Reading a minibinder interface on a KOW domain protein

A methionine, one of an adjacent pair in a loop, marks this site on the KOW domain-containing protein of Halteria grandinella. Nearby strands and loops mix hydrophobic side chains with charged ones. The binder is a 66-residue miniprotein with three helices.

Target sequence: MLKSEKTALYGARQAKRSRSRSPKKEQKDLKKLKWVLPNIIIRCISKKVADGKLYNRKLRITDVPSAYQFLAIPIEGENVVYDCLREKDVETVIPKDGGEVAVLKGEYKGEVGKVIGRDKKKEKVTVQVGMMDIIEVSLDDCCSVYK

Starting binder: QSLAEIVEEMLQRNQELLAAESADEPDFSAREAWREPPGEGEQSPNFYMIVFLTPLYKEIKRLEQQ

Predicted structure:
Amino acid sequence: MLKSEKTALYGARQAKRSRSRSPKKEQKDLKKLKWVLPNIIIRCISKKVADGKLYNRKLRITDVPSAYQFLAIPIEGENVVYDCLREKDVETVIPKDGGEVAVLKGEYKGEVGKVIGRDKKKEKVTVQVGMMDIIEVSLDDCCSVYK
Amino acid sequence: QSLAEIVEEMLQRNQELLAAESADEPDFSAREAWREPPGEGEQSPNFYMIVFLTPLYKEIKRLEQQ
């Protein structure tokens, strides 16, 4: 939990993680992912990960290969896939009205809808899911979808 | 053109107008919402049209399946 420093480096460098003392097939230091989904846009809020190179930058999640790891690539800049991010290192991004979001929690979890309104005062987003449902979710419970 | 198709087109048009109205607005995140003052809470006319038309569309589609 503290530091997968060998795995917190840029993606390519993680292929050579030290095996000097592998845990006994137990992955208890890994936190199970709660909300990330492929193809959403996140923002890195960690000043430490990747030597601070990702701080305040947007990334697209390209793949979620397991219940414990996700891969992301910066929206702008280098064409490098990072595997060093944890859910606590990132936050959701909310698009402007008309943009698409994935719902991350609740009855509509995993569905994609369109933002039709935002209430910054109440920290809520109104989302139309399909053509038949309108829901209201917190800012933390929806996330922009990459086009 | 069926009634369902008409209402669907109205929904799509209002969604397009809403997106165009917001084209210059930045994205934001939960952390940015906490650092900056909350918005006004007023909604565009297109929001209210979508809120009105969506349950109408749902009822039309329900009736078409009877």

All structures and outcomes here are computed, and none has been measured. Each variant makes replacements in the binder and is compared with the reference, the best design up to that point.

1. The binder's Leu11 rests against target Met131, Glu25 against target Lys96 and Val51 against target Ile134. What is the predicted verdict on Leu11→Trp + Glu25→Gln + Val51→Glu: tighter, looser or the same binding? Result: Much looser, with no reliable pose. A bulkier ring, a lost negative charge near lysine and a new charge against isoleucine could each contribute.

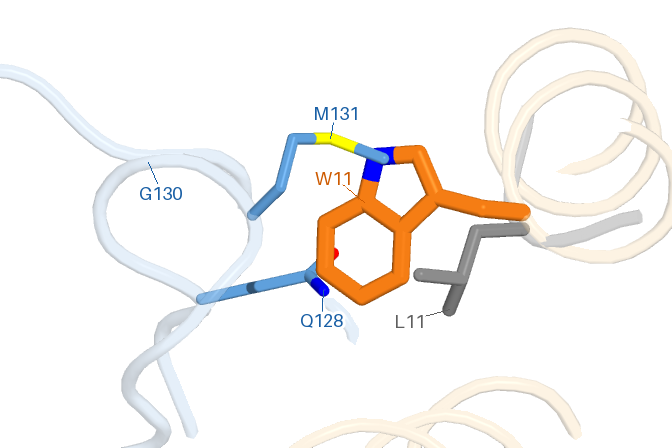
Leu11→Trp overlaid on the reference pose near target Gln128, Gly130 and Met131, with the old side chain gray, the new one orange and target residues blue. In every panel, a dashed line is a polar contact in that particular model; the discussion ignores those that don't recur across predictions.

2. Does Leu11→Arg, alone at that contact with target Met131, make the modelled association less stable? Result: Yes, far less stable, and the model cannot settle on a pose. The methionine probably needs a compact hydrophobic partner, which neither arginine nor tryptophan supplies.

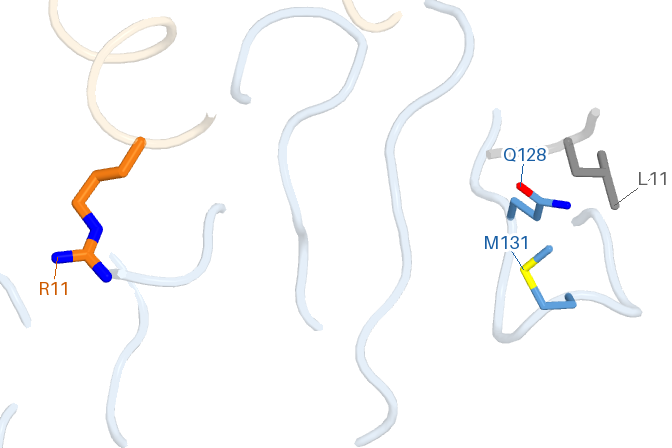
Leu11→Arg overlaid on the reference pose beside target Gln128 and Met131.

3. The binder's Asp27 forms a salt bridge with target Lys58 and lies against target Val93 and Pro95, while its Ile50 meets target Ile116. How does predicted binding shift, if at all, with Asp27→Gly + Ile50→Val? Result: It shifts sharply downward, leaving no dependable pose. Glycine removes a charge and may slacken the loop, while valine shortens a hydrophobic contact. Either could be responsible.

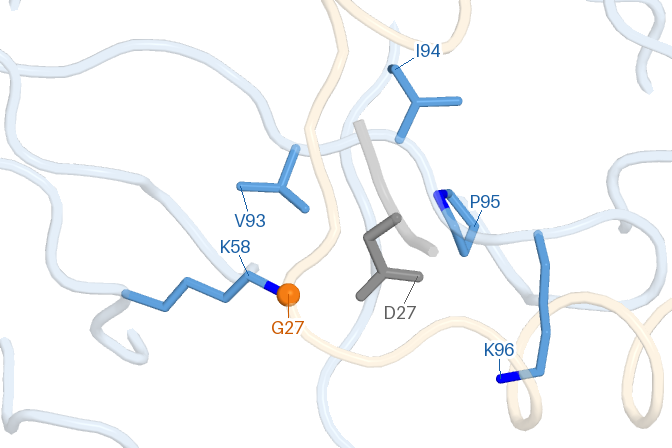
Asp27→Gly overlaid on the reference pose near target Lys58, Val93, Pro95 and Lys96.

4. The binder's Gln15 and Thr54 both hydrogen-bond to target Gln128, and its Ser29 to target Glu91. Thr54 also touches target Met132, Asp133 and Ile134. Would Gln15→Trp + Ser29→Thr + Thr54→Met tighten or loosen the predicted grip? Result: Loosen it greatly, and the placement becomes uncertain. Larger side chains may crowd the area around Gln128, though no replacement is tested separately.

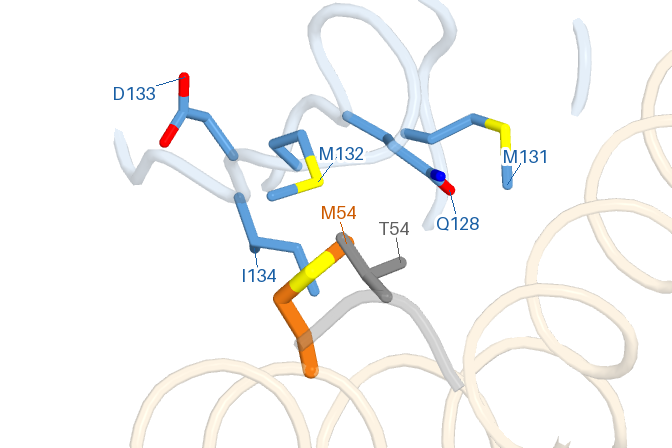
Thr54→Met with target Gln128, Met131, Met132, Asp133 and Ile134.

5. In the binder's loop, Asp27 pairs with target Lys58 and Ser29 with target Glu91. Is Asp27→Tyr + Ser29→Tyr predicted to bind tighter, looser or the same? Result: Far looser, without a trustworthy pose. The aromatic rings may be too large for a loop running so close to the target, and the salt bridge is forfeited.

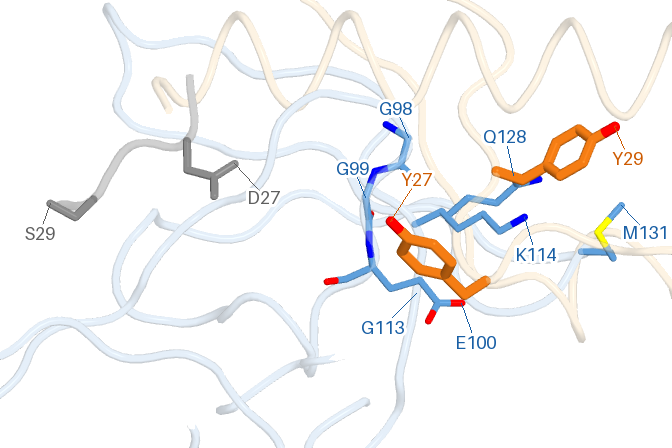
Asp27→Tyr + Ser29→Tyr overlaid on the reference pose, with target Gly98, Glu100, Lys114, Gln128 and Met131 among the residues drawn.

6. The binder's Ala30 touches target Leu139. Does Ala30→Gln make the predicted association less stable? Result: No, stability is about the same, and the reference stays. Glutamine keeps that contact, reaches target Glu91 and hydrogen-bonds to target Asp140. Such polar contacts may merely replace those with water.

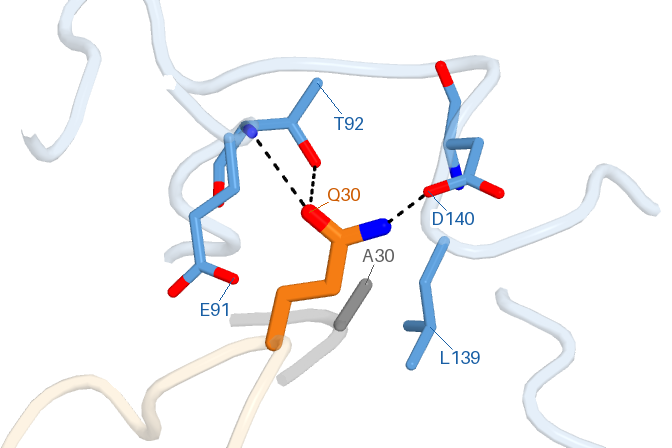
Ala30→Gln among target Glu91, Thr92, Leu139 and Asp140.

7. The binder's Ile50, in the third helix, sits against target Ile116. Which way, if any, does Ile50→Leu move predicted binding? Result: Upward, and this variant becomes the reference. Leucine touches the same residue, so the contacts do not explain the gain. Its shape may fit better, and it generally suits helices better than isoleucine or valine.

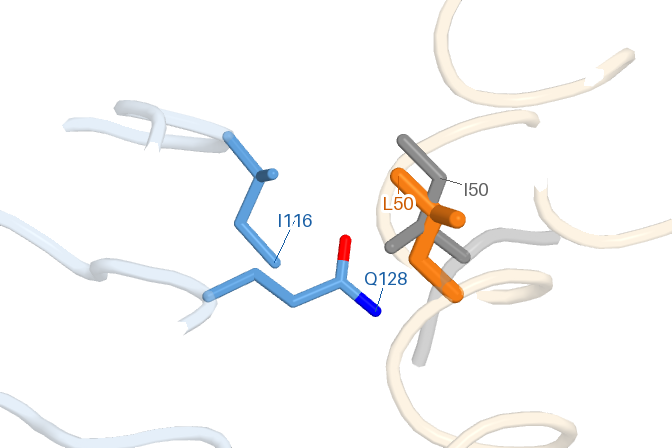
Ile50→Leu beside target Ile116 and Gln128.

8. The binder's Gln15 hydrogen-bonds to target Gln128, while its Pro37 has no lasting target contact. Would Gln15→Leu + Pro37→Ser tighten or loosen the modelled grip? Result: Tighten it, and both replacements carry forward. Leu15 lies against Gln128, Ser37 hydrogen-bonds to target Lys120, and binder Arg35 gains a salt bridge with target Glu123. Better packing or a more adaptable loop could explain the gain.

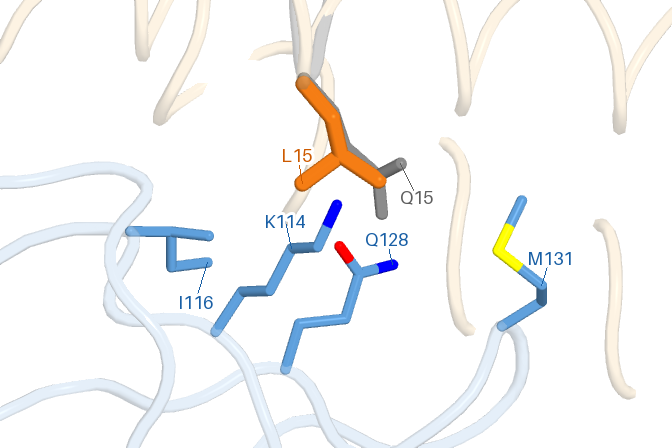
Gln15→Leu near target Lys114, Ile116, Gln128 and Met131.

9. The binder's Leu15 covers target Gln128. Its Arg31 now forms salt bridges with target Glu91 and Asp140 and hydrogen-bonds to target Thr92 and the Leu139 backbone. What is the predicted verdict on Leu15→Thr + Arg31→Ile? Result: Much looser, with no credible pose. Isoleucine cannot reproduce arginine's polar network, a plausible cause, although the shorter threonine may also cost packing.

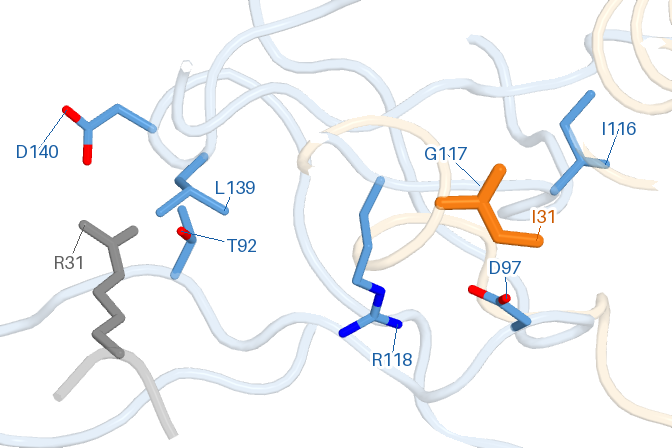
Arg31→Ile overlaid on the reference pose, with target Thr92, Arg118, Leu139 and Asp140 among the residues drawn.

10. The binder's Glu40 forms a salt bridge with target Lys121. Does Glu40→Gly destabilize the modelled association? Result: No, stability is about the same, and the reference is kept. Glycine makes no lasting contact, which suggests that this loop salt bridge contributes little.

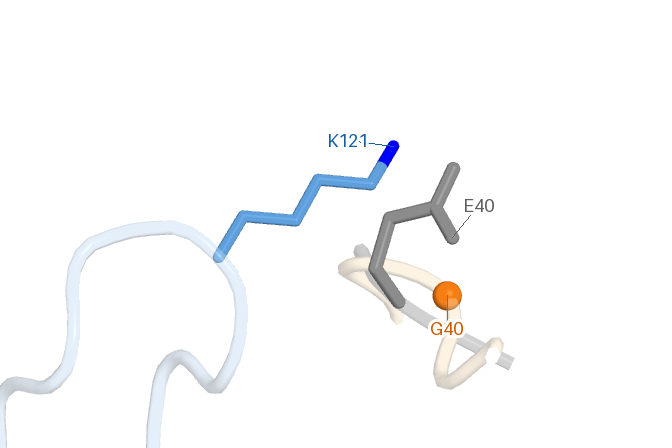
Glu40→Gly near target Lys121.

11. The binder's Glu8 only grazes target Met131. In the current reference, its Ser29 shares a backbone hydrogen bond with target Ile94 and also bonds to target Arg118. How does predicted binding shift with Glu8→Ser + Ser29→Ala? Result: It hardly shifts, and neither replacement is kept. Ser8 still skims Met131, and Ala29 just brushes Ile94. Both original side chains appear dispensable here.

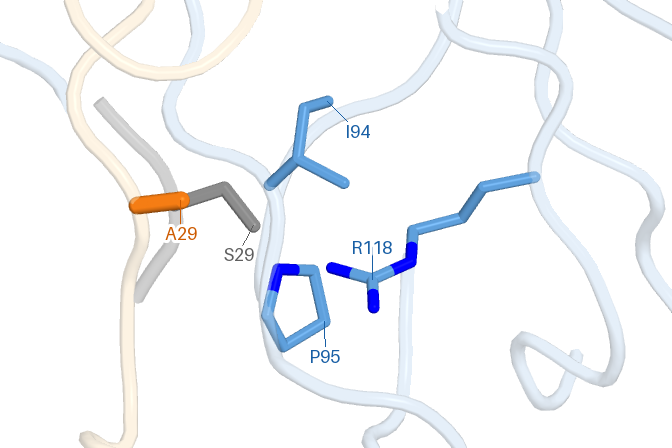
Ser29→Ala near target Ile94, Pro95 and Arg118.

12. The binder's Ser29 bonds to target Ile94 and Arg118, its Arg31 bridges target Glu91 and Asp140, and its Tyr57 lies across target Met131 and Met132. Would Ser29→Asn + Arg31→Asn + Tyr57→Lys tighten or loosen the predicted grip? Result: Loosen it considerably. Neither asparagine holds a target contact, Lys57 reaches only Met132, and binder Asp27 and Phe28 lose contacts too. Removing Arg31 is again a suspect, but so is losing the ring over the methionines.

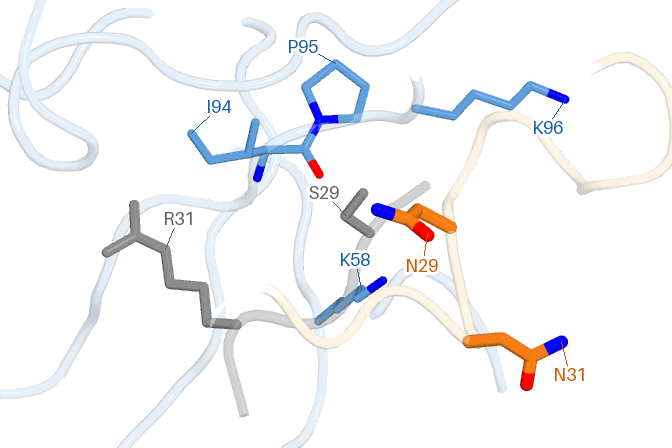
Arg31→Asn + Ser29→Asn, with the old binder overlaid on the new pose near target Lys58, Ile94, Pro95 and Lys96.

13. The binder's Leu18 nestles against target Asp97 and Ile116. Is Leu18→Lys expected to bind tighter, looser or the same? Result: Looser. Lysine keeps both contacts and even adds a salt bridge with Asp97 and a hydrogen bond to the Ile116 backbone. These probably fail to repay the cost of putting a charge beside a hydrophobic patch.

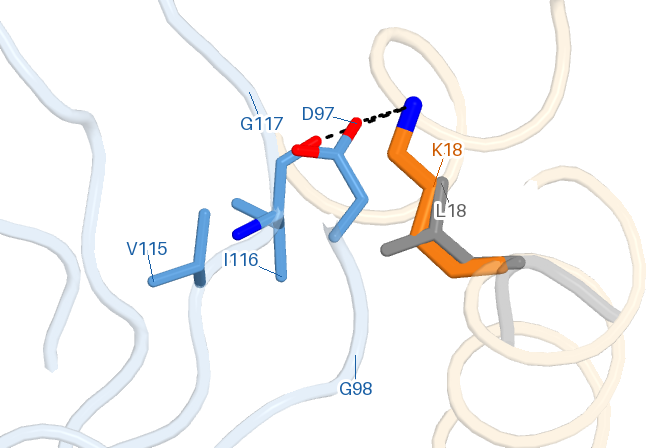
Leu18→Lys beside target Asp97, Gly98, Val115 and Ile116.

14. The binder's Glu8 skims target Met131, its Asp27 now holds target Lys96 by a salt bridge and a backbone hydrogen bond, and its Glu40 pairs with target Lys121. Does Glu8→Gln + Asp27→Ser + Glu40→Lys make the predicted association less stable? Result: Yes, it becomes less stable. Gln8 remains peripheral, Ser27 scarcely reaches Lys96, and Lys40 finds no partner. Since positions 8 and 40 tolerated earlier changes, losing Asp27 is a likely cause, though added positive charge near target lysines may also hurt.

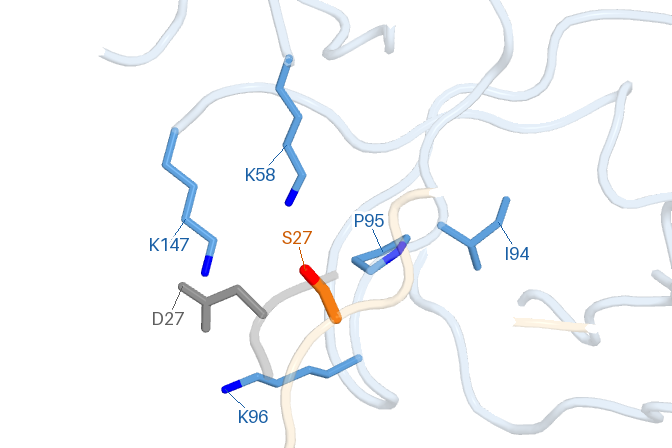
Asp27→Ser near target Lys58, Ile94, Pro95 and Lys96.

15. The binder's Ala30 and Gly41 have no lasting target contact in the reference, while its Glu40 pairs with target Lys121. How does predicted binding shift with Ala30→Asn + Glu40→Gly + Gly41→Asp? Result: It shifts upward, and the variant becomes the reference. Asn30 meets target Arg43, while Gly40 and Asp41 lightly touch target Arg118 and Lys120, respectively. Binder Glu25 gains a salt bridge with target Lys96, and nearby backbone hydrogen bonds rearrange. Glu40→Gly alone was neutral, so the gain probably needs at least one of the other replacements.

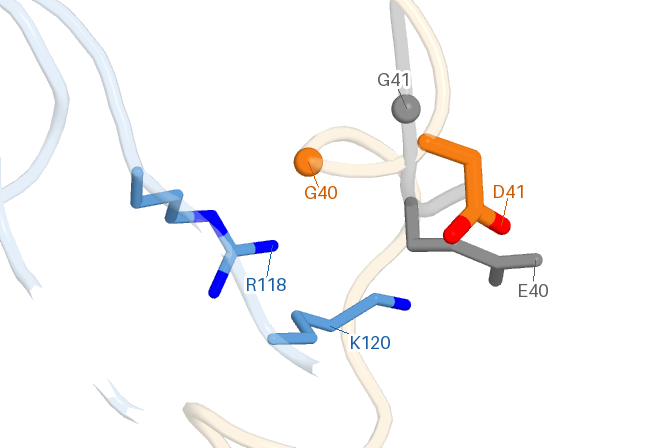
Glu40→Gly + Gly41→Asp, with the old binder overlaid on the new pose near target Arg118 and Lys120.

16. The binder's Phe28 lies along target Ile94, Pro95 and Lys96, its backbone bonding to target Lys58 and Ile94. Its Gly40 brushes target Arg118. Would Phe28→Asp + Gly40→Glu tighten or loosen the predicted grip? Result: Loosen it. Asp28 forms salt bridges with target Arg43 and Lys58 but gives up the ring's contacts and the backbone bonds, which probably matter more. Glu40 finds no partner, and binder Asp41 ends up near the like-charged target Asp119.

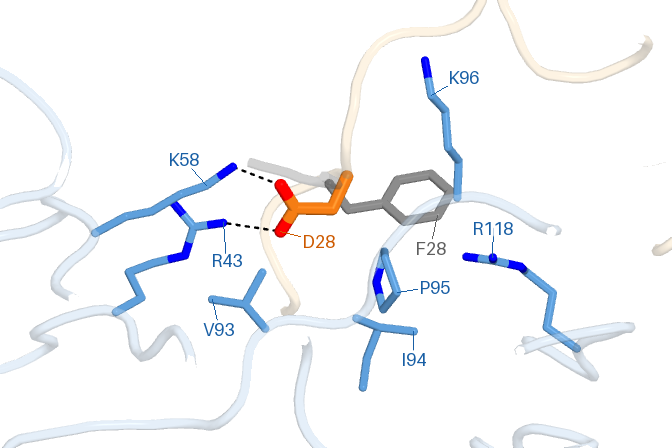
Phe28→Asp among target Arg43, Lys58, Ile94, Pro95 and Lys96.

The best design overall is variant 15, predicted to bind far better than the start. It carries Gln15→Leu + Ala30→Asn + Pro37→Ser + Glu40→Gly + Gly41→Asp + Ile50→Leu.

Final binder: QSLAEIVEEMLQRNLELLAAESADEPDFSNREAWRESPGGDEQSPNFYMLVFLTPLYKEIKRLEQQ

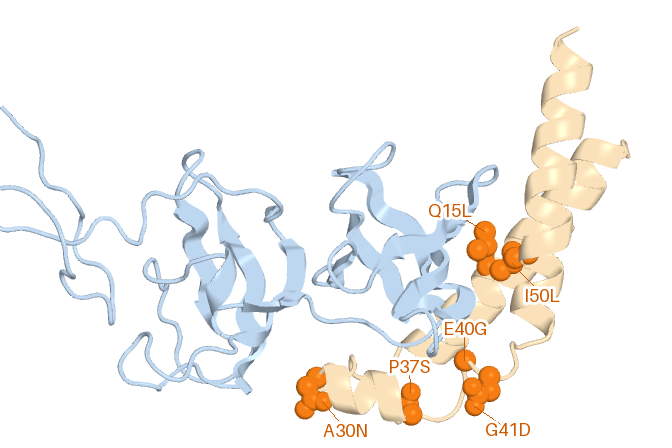
The whole final complex, with the target pale blue, the binder pale orange and side chains that differ from the start shown as orange spheres.

The predictions favor hydrophobic cover for the target's methionines and Ile116. Binder Leu11 and Tyr57 meet target Met131, while binder Leu18, Phe47 and Leu50 gather around target Ile116. Leucine at positions 11, 18 and 50 has the clearest support, from single replacements. Binder Leu15 and Thr54 flank target Gln128.

Across the loop and middle helix, the predictions favor an acidic residue at binder position 27, an aromatic ring at 28 against target Ile94 and Pro95, and arginine at 31 facing target Glu91 and Asp140. That evidence comes from combined replacements and is less certain. Binder Trp34 also lies against target Ile94, Val125 and Leu139, although it is never varied. Binder positions 8, 29, 30 and 40 tolerate some substitution.

The changes to avoid are charges at hydrophobic contacts and, more tentatively, bulky rings in place of smaller interface side chains. A new salt bridge is no guarantee of better predicted binding, especially when it displaces a well-seated hydrophobic residue.